Student: The target is a YwqK family toxin-antitoxin system antitoxin from a Flavobacteriales bacterium: MKVIILSIALFTAVSLSAQDATGTKYNADGSVHSTCVIEGDHVWVTEYYSDGSVKEKGSYYRTLPDGPWERYDASGDLVVRGYFRQGRRDGRWQFFKTTDGGQMELYYETGVMVSGERYNAGGEVVEKR

The starting binder is a nanobody, numbered sequentially: QVQLQESGGGLVQAGGSLRLSCAASGYISSINFMGWYRQAPGKEREFVAAIIFAGLTNYADSVKGRFTISRDNAKNTVYLQMNSLKPEDTAVYYCAAFTGGIGYTTYWGQGTQVTVSS

Modelled complex:
């Protein structure tokens, strides 16, 4: 990484704000529903539970989901992780805390599930597709 | 379910202006983003402009400074003001609405033709 970007923490904060726009959407009770940051063609969005903990976060490229996405339950535990490319699921999608306490991994190519595995709470494969 | 109705397309000479409208109806509380895409014959549908919650906007490089997207929340309508039109802007323009998130869903309008003659 170039020293110019990292050499002055105050300058990096100013540099980011010069190109970013931010927004907040509120619930009816006045609490924060979600926040966003626009950086070029990307929009980074975080959605919250009513207590302020993160519910879901990810990014859009020109209105289409793109890049990594994560969802959490109300206790703060990760329950979904996956990737989008141009609005379609792509790559590995992980679902945690499934019915028996296990997890599921699905693999997508351009929005089409091409394979998948389900694991029990002990981490053993109990189903393959 | 969300329904989108575009209007305002037509034929215009180069250098002219048009204003497109997109009225949303149905379960509109689920919409996070609204925007415009366009598709010329033989080409892929391409992004034009979007307006997101909090009123922030984003534009394709090819239309920056010429097109303006805006929203009338009372009418649930999004507008695309297109100025300094070029023959290259000729396309079917589609309104789109997006629910966002991991359960992401896209709604499309039927499209409205914009033709810019030289």
């Amino acid at each position: 990484m170039k020293v110019i970007i990292l050499s002055i923490a105050l300058f990096t904060a100013v540099s980011l704000s010069a190109q970013d726009a931010t927004g907040t959407k509120y619930n009816a009770d006045g609490s924060v529903h979600s926040t966003c940051v626009i950086e070029g063609d990307h929009v980074w969005v975080t959605e919250y539970y009513s207590d302020g903990s993160v519910k879901e976060k990810g990014s859009y490229y020109r209105t289409l989901p793109d890049g990594p996405w994560e969802r959490y339950d109300a206790s703060g535990d990760l329950v979904v992780r996956g990737y989008f490319r141009q609005g379609r699921r792509d790559g590995r999608w992980q679902f945690f805390k499934t019915t028996d306490g296990g997890q599921m991994e699905l693999y997508y190519e351009t929005g089409v599930m091409v394979s998948g595995e389900r694991y029990n709470a002990g981490g053993e494969v109990v189903e393959k597709r | 379910q969300v329904q989108l109705q575009e209007s305002g397309g037509g034929l215009v000479q180069a250098g002219g202006s048009l204003r497109l409208s997109c009225a949303a109806s149905g379960y509109i509380s689920s919409i996070n983003f609204m925007g415009w895409y366009r598709q010329a014959p033989g080409k892929e549908r391409e992004f034009v402009a979007a307006i997101i919650f909090a009123g922030l906007t984003n534009y394709a490089d090819s239309v920056k400074g010429r097109f303006t997207i805006s929203r009338d929340n009372a009418k649930n309508t999004v507008y695309l003001q297109m100025n300094s039109l070029k023959p290259e802007d000729t396309a079917v323009y589609y309104c789109a609405a997006f629910t966002g998130g991991i359960g992401y869903t896209t709604y499309w309008g039927q499209g409205t033709q914009v033709t810019v003659s030289s």

Tutor: All structures and changes in binding here are predictions, not measurements.

Student: How does I52V/L56Q/G100R/I102R alter the way the binder recognises the target?

Tutor: Predicted recognition worsens sharply, and no reliable pose emerges. In the starting binder, CDR2 residues I52 and L56 rest against target I38, while I102 in CDR3 nestles among target W69, V80 and W93. Polar or charged replacements probably suit these greasy surfaces poorly. The start remains the current lead.

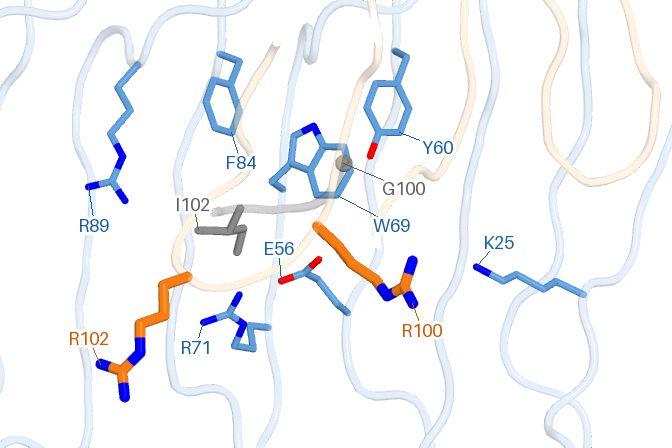
I102R and G100R overlaid on the earlier pose near target E56, Y60 and W69, with old side chains gray, new ones orange and target residues blue. Throughout, dashed lines are the polar contacts of just the one model drawn; the discussion ignores those that don't recur across predictions.

Student: Does Y59H/G100I impair binding?

Tutor: Yes, binding is predicted to suffer. Position 59 in CDR2 only grazes target D41 either way, and I100 gains contact with target V45. Perhaps the loop needs glycine's flexibility, but the contacts don't explain the loss.

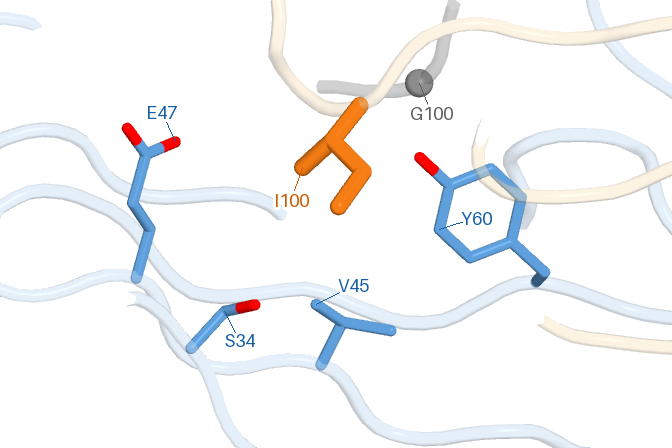
G100I near target V45, E47 and Y60.

Student: Weaker or stronger: the binder with F33Y/Y104L?

Tutor: Weaker, by prediction, with no dependable pose. F33 in CDR1 lay against target Y60 and T63. Y104 in CDR3 covered target Y60 and P65 and hydrogen-bonded to the T63 backbone, which leucine's side chain cannot do. Either mutation could be responsible.

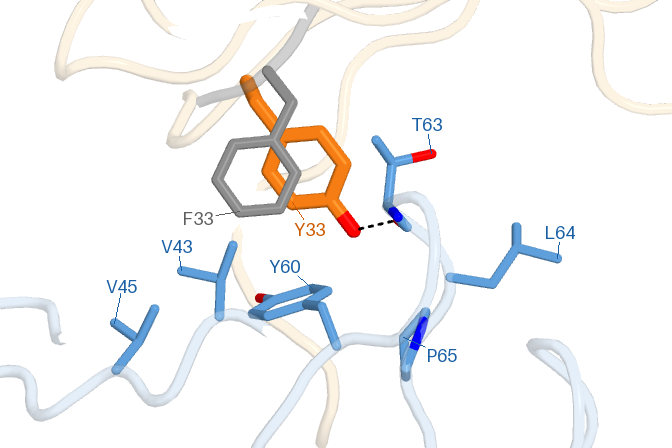
F33Y near target Y60 and T63.

Student: What does F33L/F53M/L56H/F98H do to recognition?

Tutor: It worsens in the model. L33 and H56 keep their predecessors' partners, and H98 in CDR3 shifts from target T63 to Y60 and P65. But M53 in CDR2 loses the hold phenylalanine had on target T24, K25, S34 and C36, suggesting that this strand surface prefers a ring.

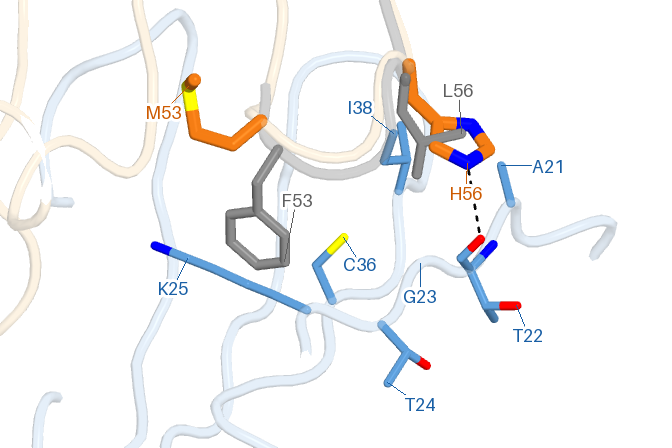
L56H and F53M near target T22, K25, C36 and I38.

Student: Is binding impaired by F53W/N58L?

Tutor: No, predicted binding improves, making this the current lead. W53 keeps a ring against target K25, S34 and C36. In CDR2, N58 merely brushed target G40 and D41, whereas L58 reaches I38, V43 and R62. That added nonpolar contact plausibly helps, though the two mutations aren't tested separately.

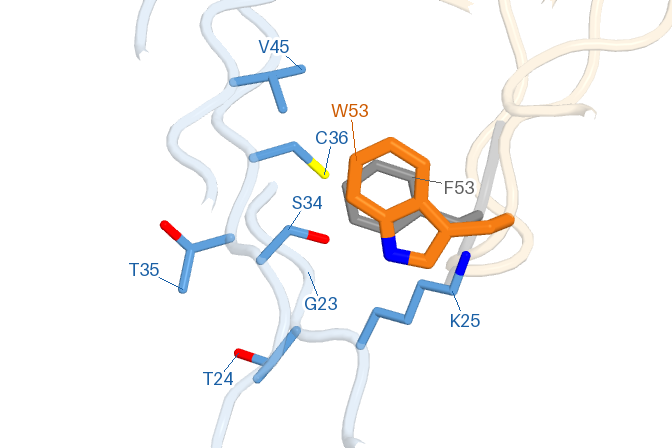
F53W beside target K25, S34 and C36.

Student: Weaker or stronger with A50V/F98E/G100V/I102A?

Tutor: Much weaker, the prediction says, and the pose is unresolved. Alanine is probably too small to fill I102's place against target W69, V80 and W93. E98 also puts a charge where phenylalanine met target T63, and both valines add bulk at the interface's edge.

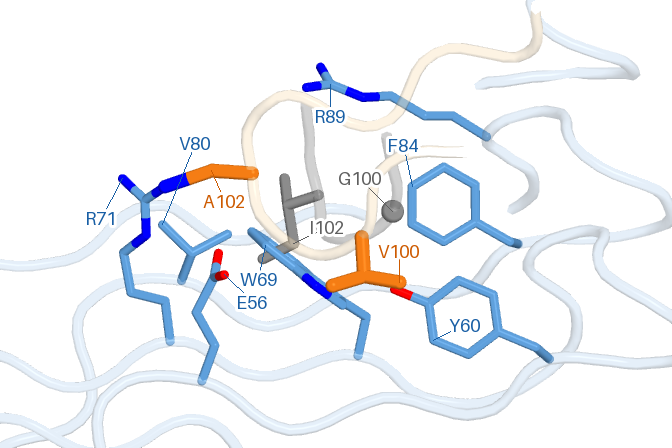
I102A and G100V near target Y60, W69 and V80.

Student: How does recognition change with F33W/G100Y/I102N/Y104N?

Tutor: The model has it falling steeply. W33 adds a hydrogen bond to the target's T63 backbone, and Y100 reaches target H33 and E47. However, N102 abandons the hydrophobic patch, scarcely reaching target R71, and N104 leaves target L64 and P65 for W69 and F84. The new contacts apparently cannot replace the old CDR3 arrangement.

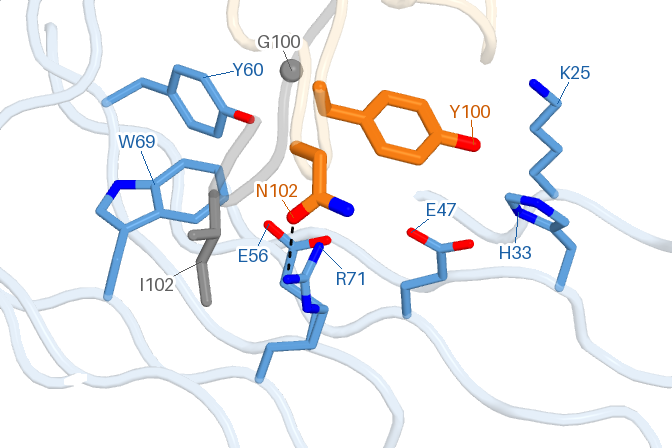
I102N and G100Y near target H33, E47 and R71, with the old binder overlaid on the new pose.

Student: Does N32R/I52T/A54I/F98M hurt binding?

Tutor: No, it is expected to help, and this becomes the current lead. In CDR1, N32 hardly touched target Y60, but R32 forms a salt bridge with target E47. In CDR2, I54 extends alanine's contact with target G23 to K25 and C36. T52 loosens its contact with target C36 and I38, and M98 stays on target T63. The charge pairing and fuller packing are likely contributors.

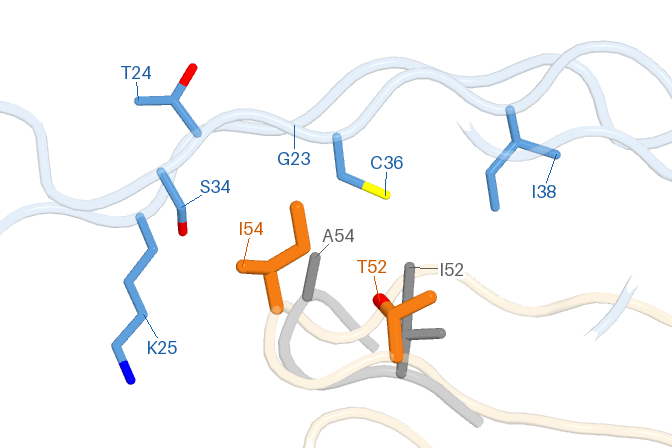
A54I and I52T near target G23, K25, C36 and I38.

Student: Is the binder weaker or stronger with F33L/Y59D?

Tutor: Weaker, as computed. L33 keeps target Y60 but loses T63, and D59 lacks the backbone hydrogen bond that Y59 now makes to target Q19. Binder Y104 also loses its bond to target T63, so weakened contact around that loop may matter.

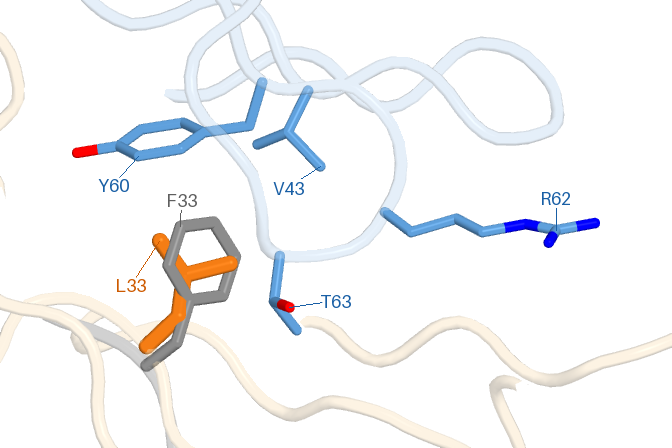
F33L near target Y60 and T63.

Student: How does L58Y/G101V affect recognition?

Tutor: Modelled recognition is far worse. Y58 keeps leucine's partners and adds a hydrogen bond to the target's T63 backbone. In CDR3, V101 trades glycine's backbone bond to target Y60 for contact with E56, W69 and F84, while binder I102 loses target E56 and W69. Valine may be crowding its neighbour out.

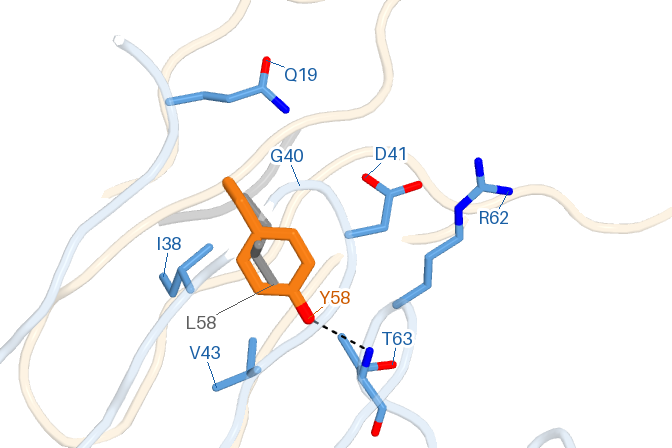
L58Y near target I38, V43, R62 and T63.

Student: Does L58D/Y59H compromise binding?

Tutor: Yes, severely, according to the prediction. D58 forms a salt bridge with target R62 but gives up leucine's packing on I38 and V43, and H59 loses the bond to target Q19. An exposed charge pair seems a poor trade for those contacts.

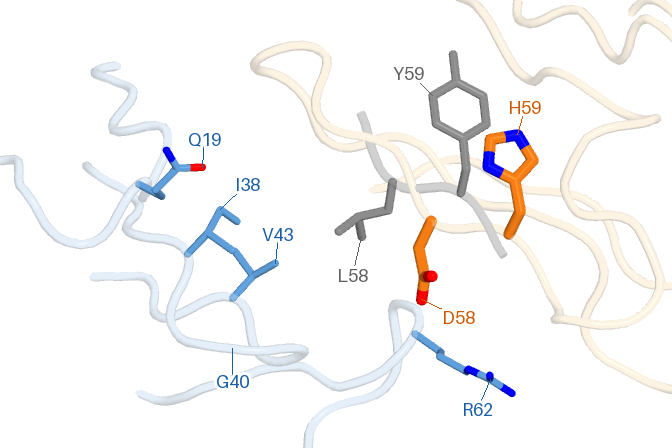
L58D and Y59H near target Q19, I38, V43 and R62.

Student: Weaker or stronger: the binder with T99V/T106A?

Tutor: Predicted to be stronger, so it becomes the current lead. Neither CDR3 position touches the target steadily, before or after. Elsewhere, binder R32 gains a salt bridge to target E56 and a hydrogen bond to Y60, while binder G101 loses its bond to that tyrosine. The loop may settle differently, but direct contacts offer no explanation.

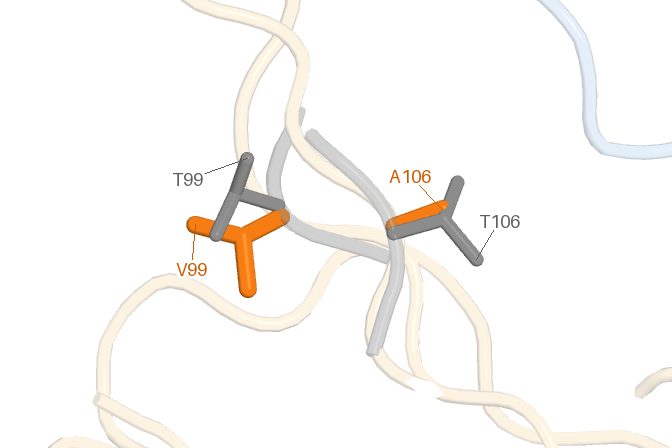
T99V and T106A, with no target residue close enough to draw.

Student: What happens to recognition with R32N/G100S/G101N/I102L?

Tutor: It drops a long way in the prediction. N32 keeps the hydrogen bond to target Y60 but loses both salt bridges. S100 loses glycine's backbone bond to that tyrosine, and N101 makes only glancing contacts. Of isoleucine's partners, L102 retains just target R71. Hydrophobicity alone may not suffice here, although the neighbouring mutations could be displacing it.

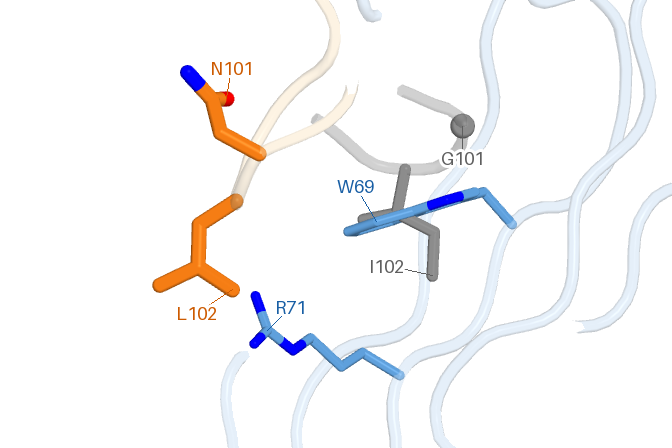
I102L and G101N near target W69 and R71, with the old binder overlaid on the new pose.

Student: Does A50T/M98Y impair binding?

Tutor: Yes, computed binding declines. T50 in CDR2 presses on target T63, which alanine only skimmed, and Y98 adds a hydrogen bond to it while keeping methionine's packing. Crowding is possible, but these contacts don't account for the decline.

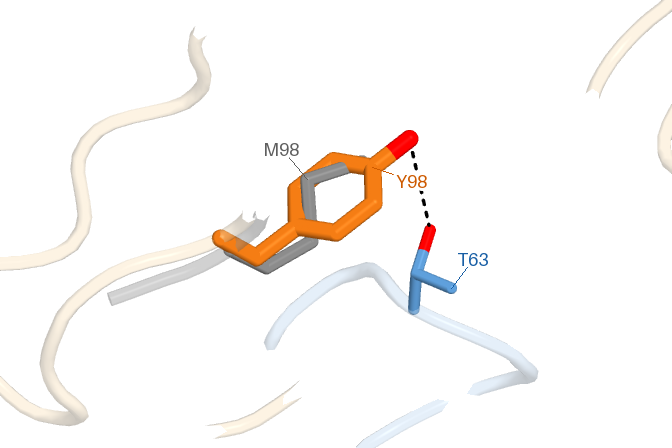
M98Y beside target T63.

Student: Weaker or stronger with L56I/L58N?

Tutor: Far weaker, by prediction. L56 spanned target A21, T22, C36 and I38, whereas I56, branching closer to the backbone, reaches only I38. L58 touches the target only lightly in the current lead, and N58 just grazes target D41. With binder Y59's bond to target Q19 gone too, CDR2 appears to loosen.

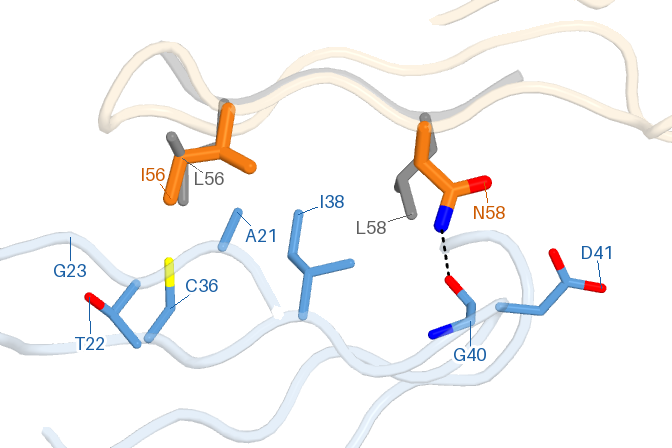
L56I and L58N near target A21, T22, I38 and D41.

Student: How does L58T/Y104T alter recognition?

Tutor: Predicted recognition worsens greatly. T58 gains hydrogen bonds to target G40 and D41. T104 keeps target P65 but loses L64, F84 and the backbone bond to T63, probably because it lacks tyrosine's reach. Binder W53 also slips off target S34 and C36.

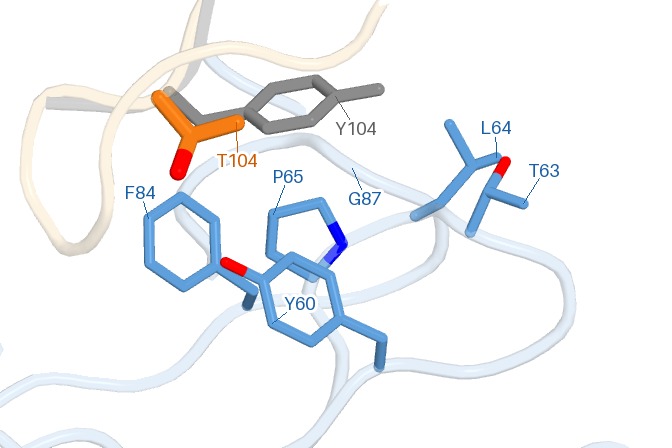
Y104T near target T63, L64, P65 and F84.

Student: Which design is best overall?

Tutor: The current lead, carrying N32R/I52T/F53W/A54I/N58L/F98M/T99V/T106A. It has a confidently modelled interface and is predicted to bind far better than the start: QVQLQESGGGLVQAGGSLRLSCAASGYISSIRFMGWYRQAPGKEREFVAAITWIGLTLYADSVKGRFTISRDNAKNTVYLQMNSLKPEDTAVYYCAAMVGGIGYTAYWGQGTQVTVSS

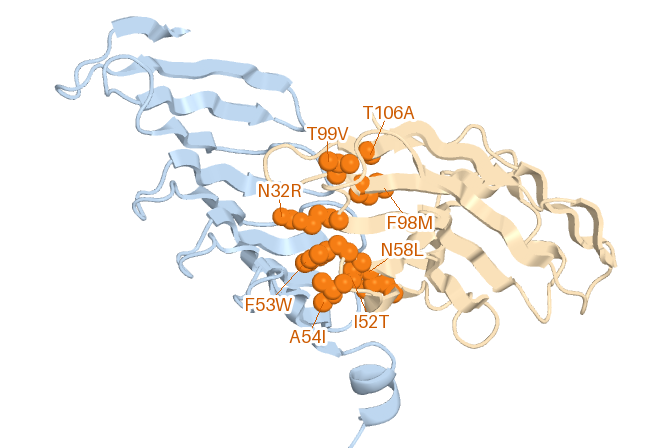
The final complex, target pale blue and binder pale orange, with side chains that differ from the start as orange spheres.

Student: What does this target want from a binder?

Tutor: Mutations came in groups, so individual preferences are inferences. The predictions favor nonpolar CDR2 side chains across the target's strands around C36 and I38: a ring at binder position 53, isoleucine at 54, and leucines at 56 and 58. They favor binder R32 facing target E47 and E56, and binder F33, M98 and Y104 around target T63, supported by framework Y37 and F47. In CDR3, they favor I102 against target W69, V80 and W93, with glycines at 100 and 101.

They disfavor designs that replace those glycines or I102, shorten Y104, put polar residues at 58, or add bulk at 50. Extra hydrogen bonds and salt bridges seem to be poor compensation when hydrophobic packing is lost.